# Mutating a minibinder against a Cytophagales DUF2384 domain-containing protein

Target sequence: MQVVPFAFETRKQEAVSALILEVFGSPEASHDALRLVLLAQQGLPAVKAQTISSSLGLDTTQMADILGITTKTFRHYQQEDKLLDAPKSEQLLKLAQVAELGREVFGDAESFTRWLQKPAYGLAGKLPIDLFYTGGGIDLVADELTRIAYGDLA

Starting minibinder: MARRGRRLTRRERNRDRAIAALFLEALEHNEGSFQDKFDTFLEDYGLSPRSFSRNLIRLIERGLERRRAEDPELYDSYLRLFREAIEGR

Co-folded model of the target and the binder:
Amino acid sequence: MQVVPFAFETRKQEAVSALILEVFGSPEASHDALRLVLLAQQGLPAVKAQTISSSLGLDTTQMADILGITTKTFRHYQQEDKLLDAPKSEQLLKLAQVAELGREVFGDAESFTRWLQKPAYGLAGKLPIDLFYTGGGIDLVADELTRIAYGDLA
Amino acid sequence: MARRGRRLTRRERNRDRAIAALFLEALEHNEGSFQDKFDTFLEDYGLSPRSFSRNLIRLIERGLERRRAEDPELYDSYLRLFREAIEGR
Repeated sequence: MQVVPFAFETRKQEAVSALILEVFGSPEASHDALRLVLLAQQGLPAVKAQTISSSLGLDTTQMADILGITTKTFRHYQQEDKLLDAPKSEQLLKLAQVAELGREVFGDAESFTRWLQKPAYGLAGKLPIDLFYTGGGIDLVADELTRIAYGDLA
Repeated sequence: MARRGRRLTRRERNRDRAIAALFLEALEHNEGSFQDKFDTFLEDYGLSPRSFSRNLIRLIERGLERRRAEDPELYDSYLRLFREAIEGR
């Protein structure tokens, strides 16, 4: 996995970078697939989804839709400080990785969020945000970001 | 963005690399004239020719040169048109 700047210290106060440090324990651990799976099985607090959605330019309704729940249910989970189940937690952890990678690849949030919302050739013309509904789709977006960062270097 | 005579930051280099890669894909895979593809790309990413750093220009030129073997007439034309569009800024 390409990606996160070697020295992560200049970004530690960004909300998604801070979330990754809090949840994974280190930026390096965030690239460990087994650790991601184990953290997802513990459950991610629903309030953490807000940080991730903001970094991707998604509103609450869009995030609830991606997670496969109603906006009302999503807000209820946040108000009650509930943990999301393992599949939704895994989805969010993968989205956090995409958010961090995208900001690194594009160097700024605006360029990254514009890319998310336009047809991408490397994703068969799909909007990257339309692939957020499954773990496999999110993995494809991460792979495409890596290709954008390094595919033209040869 | 990047000042003349100083090293680009890692973020600036990353952004230039991503933008160059996406522009070269647009040229390679989209329909239309060079100017149509260029203008559409600028609009999509909120760019103007004035905002292109020397590094971004160099990356795009190198990408066009690398592709020359596949279609020399096309990519020589793209390189000329790109340089004209940038020099008019």

All structures and outcomes here are computational predictions, assessed at the binding interface, rather than measurements.

## Round 1: R10K/H29K/E43D

Against the incumbent, here the starting design, R10K/H29K/E43D is predicted to leave a poorer binder. Binder Arg10, in the first helix, forms a salt bridge with target Glu104. Lysine keeps the charge but makes no stable contact, perhaps because its reach is shorter. Lys29 lies against target Tyr121 as histidine does, and binder residue 43 only grazes target Arg114 either way. The lost bridge may contribute, although simultaneous mutations cannot be judged separately. As with any variant that fails to improve, none is kept.

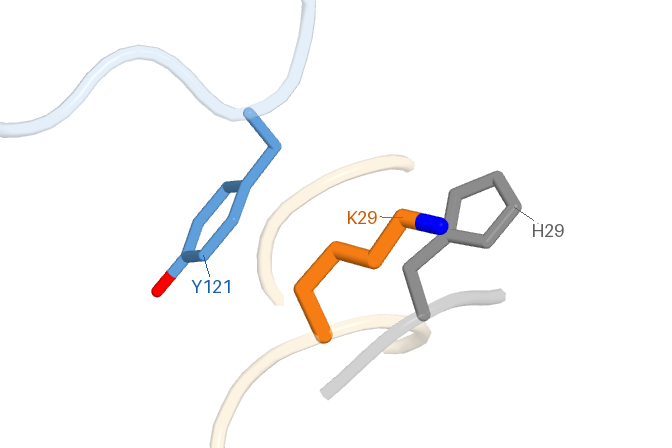
H29K beside target Tyr121, with the old side chain gray, the new one orange and target residues blue. Each close-up shows one of several predicted models, with close polar atoms joined by dashes; the text goes by what most predictions agree on, which may be fewer bonds.

## Round 2: R17L/A18L/E43D

Modeling suggests that, upon R17L/A18L/E43D, the binder loses much of its affinity. In the incumbent's first helix, Arg17 rests on target Leu153 and Ala18 on target Phe106. The variant cannot be placed reliably, so its contacts are unknown. Leucine suits a hydrophobic neighbor chemically, but may be too large for a space that alanine occupies.

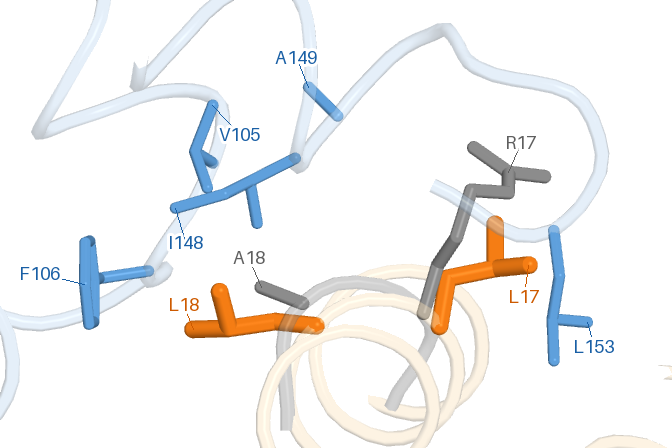
A18L and R17L near target Val105, Phe106, Ile148, Ala149 and Leu153.

## Round 3: E25K/R66Y

The binder with E25K/R66Y is a weaker predicted hit than the incumbent, and its position on the target is uncertain. Binder Glu25 pairs with target Arg147 while lying near the like-charged target Glu144. Lysine could relieve that repulsion but would create another with the arginine. In the third helix, tyrosine replaces binder Arg66, which touches target Ala154 and hydrogen-bonds to its backbone. Either change could be costly.

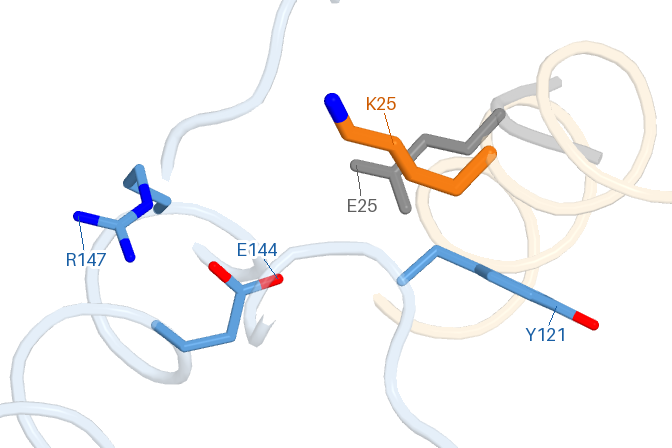
E25K with target Tyr121, Glu144 and Arg147.

## Round 4: R15L/R17A/L22K

For R15L/R17A/L22K, predicted binding is greatly weakened relative to the incumbent, and no dependable complex emerges. Binder Arg15 normally lies along target Phe106 and pairs with Asp108, a charge interaction leucine cannot supply. Ala17 offers less surface to target Leu153. Binder Leu22 nestles against target Phe106 and Trp115, an aromatic patch where lysine's charge would probably be poorly accommodated.

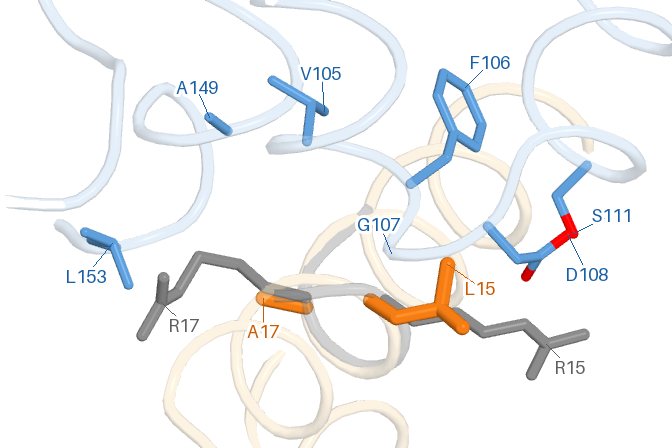
R15L and R17A, laid onto the earlier design's pose, near target Phe106, Asp108 and Leu153.

## Round 5: R11F/R17Y/R66H

The R11F/R17Y/R66H variant, set against the incumbent, is predicted to be a weaker binder, with an unresolved binding geometry. Binder Arg11 pairs with target Glu14, touches Gly107 and hydrogen-bonds to that glycine's backbone. All three mutations replace a flexible arginine with a rigid ring, which might fit poorly near target Gly107, Leu153 or Ala154.

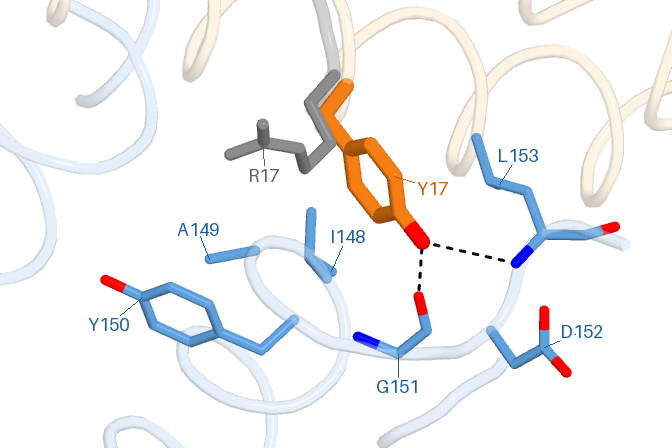
R17Y beside target residues Ile148 through Leu153.

## Round 6: R10P/E25K/Y45T

Against the incumbent, R10P/E25K/Y45T is predicted to leave a much poorer binder, whose placement is doubtful. Neither Pro10 nor Lys25 can form the original salt bridges to target Glu104 and Arg147, and proline also constrains the backbone. Binder Tyr45, in the second helix, only brushes target Ser111, Arg114 and Trp115, but threonine would remove its ring and favors helices less.

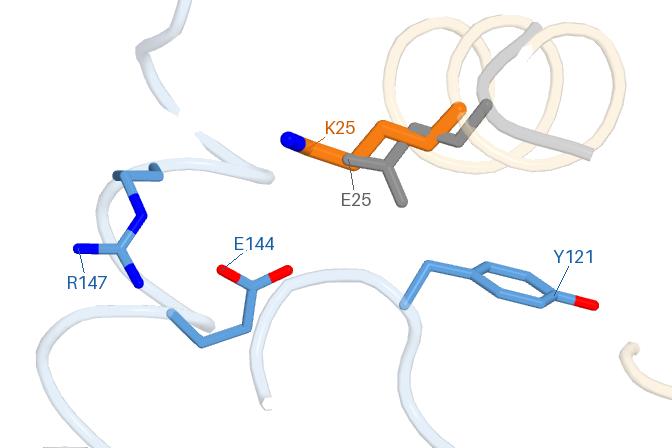
E25K near target Tyr121, Glu144 and Arg147.

## Round 7: R10Y/E25Q

Modeling suggests that, upon R10Y/E25Q, the binder loses affinity. Binder Tyr10 leans on the target's Arg11 instead of pairing with Glu104. Binder Gln25 loses the bridge to target Arg147 and only skims Tyr121 and Glu144. The inference is that a new packing contact and relief from Glu144's repulsion do not repay two lost charge pairs.

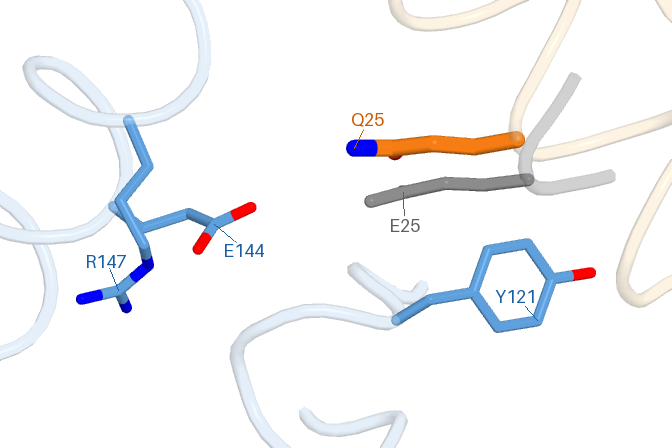
E25Q among target Tyr121, Glu144 and Arg147.

## Round 8: E25R/H29Y/Y45A

The binder with E25R/H29Y/Y45A is a far weaker predicted hit than the incumbent. Binder Arg25 would bring positive charge toward target Arg147, Tyr29 enlarges the ring that meets target Tyr121, and Ala45 strips away an aromatic side chain. With no trustworthy model of the complex, these remain only candidate causes.

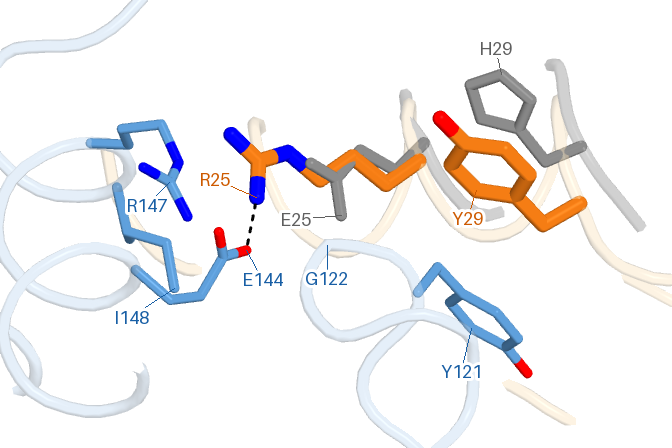
E25R and H29Y near target Tyr121, Gly122, Glu144, Arg147 and Ile148.

## Round 9: N14R/E25R/N55Q

For N14R/E25R/N55Q, predicted binding is sharply weakened relative to the incumbent, and the docking is again uncertain. Binder Asn14 hydrogen-bonds to the backbone of target Glu104, an interaction whose spacing may not suit a long arginine. Binder Asn55 has no regular target partner. Every variant so far that reverses the charge of binder Glu25 has fared worse, though always alongside other mutations.

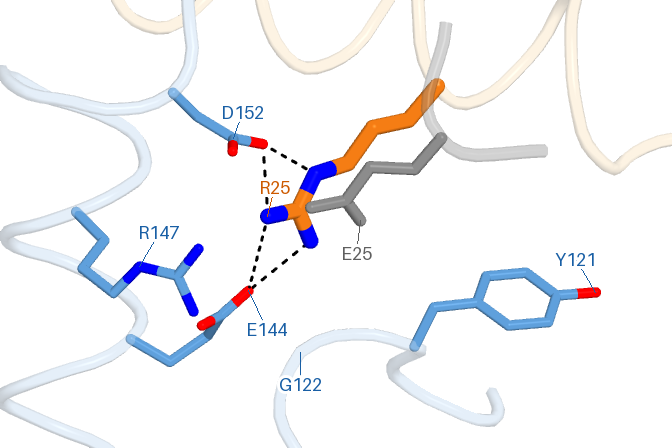
E25R with target Tyr121, Glu144, Arg147 and Asp152.

## Round 10: R10F/A18M

The R10F/A18M variant, set against the incumbent, is predicted to be a much weaker binder and has no well-defined placement. Binder Phe10 cannot pair with target Glu104. Methionine at binder position 18 is flexible but much longer than alanine, and may hold the helix away from target Phe106.

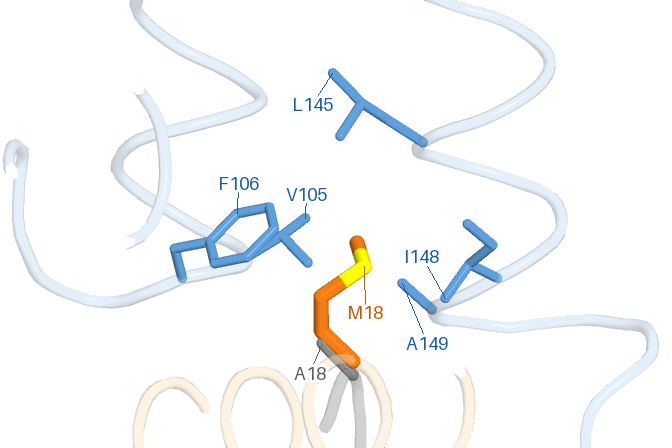
A18M among target Val105, Phe106, Leu145, Ile148 and Ala149.

## Round 11: R17M/A18M/R66A

Against the incumbent, R17M/A18M/R66A is predicted to leave a far poorer binder, again without a reliable complex. Binder Met17 keeps a long side chain for target Leu153, while Ala66 lacks the group to reach toward target Ala154. The recurring feature is a larger binder residue 18, which supports crowding near target Phe106 without proving it.

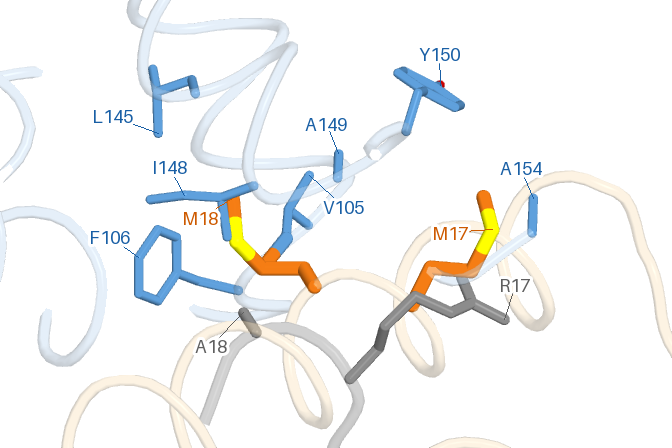
A18M and R17M near target Phe106, Ile148, Ala149, Tyr150 and Ala154.

## Round 12: R11A/I19L

Modeling suggests that, upon R11A/I19L, the binder gains a great deal of affinity. Binder Ala11 gives up the salt bridge to target Glu14 and the backbone hydrogen bond to Gly107, yet still sits against that glycine. Binder residue 19 has no sustained target contact before or after. Elsewhere, binder Ala21 now meets target Leu153, Glu25 meets Tyr121, and Arg67 hydrogen-bonds to the Leu153 backbone.

A small side chain opposite glycine may let the helix seat better, or Leu19 may adjust the binder's own packing. Both mutations carry forward in the new incumbent.

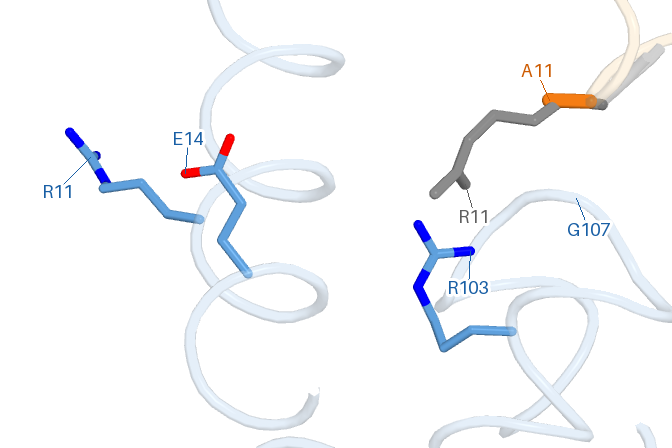
R11A near the target's Arg11, Glu14, Arg103 and Gly107.

## Round 13: N55F/L56H

The binder with N55F/L56H is predicted to be a hit comparable to the incumbent, which stays. Neither third-helix position holds a target contact in either design. Binder Arg66 and Arg67 gain bridges to target Asp152, while binder Arg10, Ala21 and Leu24 lose contacts with target Glu104, Leu153 and Ala154, respectively. These shifts may cancel, and they suggest that Arg10's bridge is not indispensable.

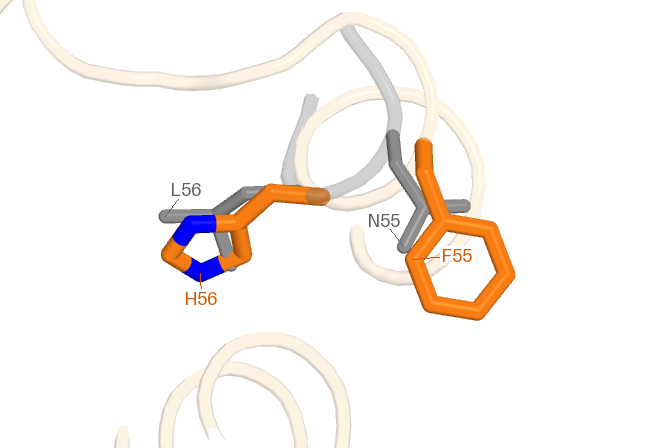
N55F and L56H, with no target residue close enough to be drawn.

## Round 14: A11R/N14R/L27M

For A11R/N14R/L27M, predicted binding is greatly weakened relative to the incumbent. The restored binder Arg11 leaves target Gly107 and only grazes Gln13 and Glu104. Binder Arg14 exchanges asparagine's hydrogen bonds with target Glu104 for contacts with Val105, Ala149 and Tyr150, including a hydrogen bond to the tyrosine. Binder residue 27 stays out of contact.

Binder Ala18 trades target Val105 and Phe106 for Ile148, and Arg10 loses its bridge. The arginines seem to displace the helix, and the new contacts apparently do not compensate.

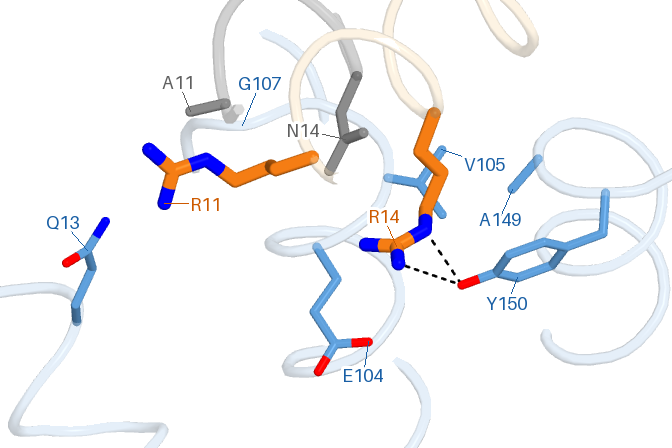
N14R and A11R near target Gln13, Glu104, Val105, Gly107, Ala149 and Tyr150.

## Round 15: A21F/A26R/K37I

The A21F/A26R/K37I variant, set against the incumbent, is predicted to be a stronger binder. Where binder Ala21 reaches only target Leu153, phenylalanine spreads across Arg147, Ile148, Gly151 and Leu153. Binder Arg26 just brushes target Tyr121, and residue 37 remains without a target partner. Binder Glu31 gains a hydrogen bond to Tyr121, although some contacts with target Val105 and Ala154 disappear.

The ring covering nonpolar surface is the likeliest explanation, but it is not tested alone. All three mutations enter the new incumbent.

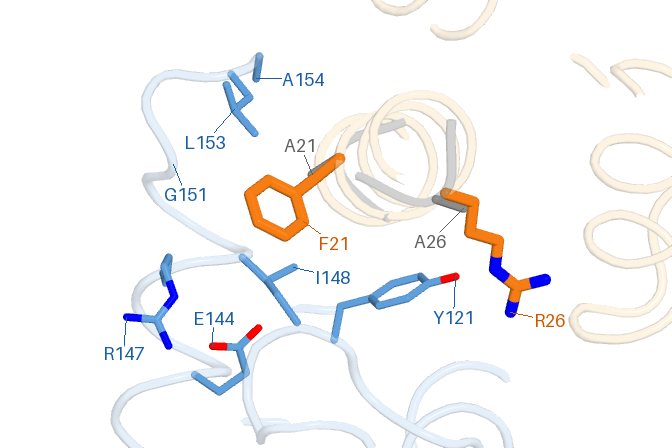
A21F and A26R with target Tyr121, Arg147, Ile148, Gly151 and Leu153.

## Round 16: E31P/D39E/R62E

Against the incumbent, E31P/D39E/R62E is predicted to leave binding essentially unchanged, so it is not kept. Binder Glu31, in a loop, touches and hydrogen-bonds to target Tyr121, and proline loses both interactions. Binder residues 39 and 62 do not engage the target in either form. The loop contact therefore appears to contribute little.

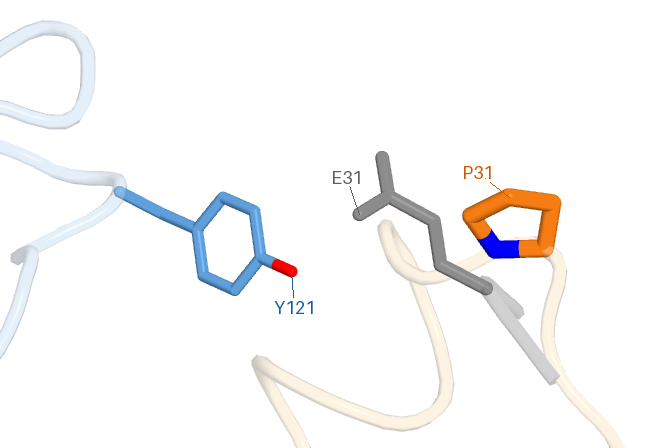
E31P beside target Tyr121.

## The final design

The best design comes from round 15 and carries R11A/I19L/A21F/A26R/K37I. It is predicted to bind far better than the start, with a confidently modeled interface.

Final sequence: MARRGRRLTRAERNRDRALAFLFLERLEHNEGSFQDIFDTFLEDYGLSPRSFSRNLIRLIERGLERRRAEDPELYDSYLRLFREAIEGR

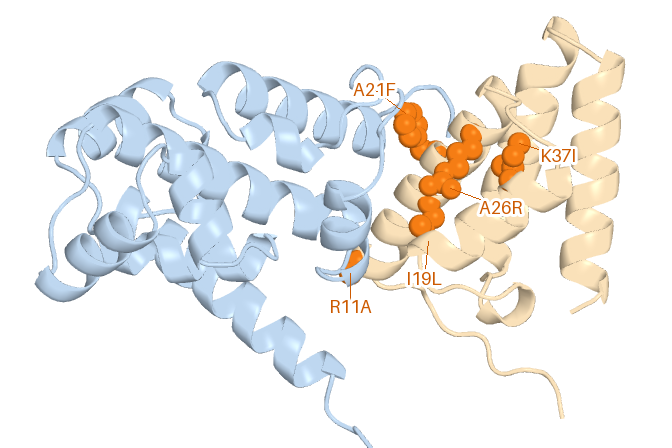
The whole final complex, with the target pale blue, the binder pale orange and side chains that differ from the start as orange spheres.

## What the predictions favor against this target

The binder's first helix carries most of the interface, and the predictions favor matching side-chain size to each site. They prefer binder Ala11 against target Gly107 and Ala18 against Phe106, but a large ring, Phe21, over target Ile148 and Leu153. Binder Leu22 and Tyr45 supply hydrophobic contact around target Trp115.

Polar partners surround this core: binder Arg10 and Asn14 at target Glu104, Arg15 at Asp108 and Ser111, and Asp44 at Lys118 and Arg114. Binder Glu25 and His29 lie against target Tyr121. Glutamate remains favored at position 25, even though the final model lacks its original bridge to Arg147. Binder positions 31, 39, 55, 56 and 62 appear more tolerant.

The predictions discourage bulk at binder positions 11 and 18, arginine at 14, positive charge at 22 or 25, and replacing Arg17 or shrinking Tyr45. Because every round combines mutations, each preference is an inference from groups of changes.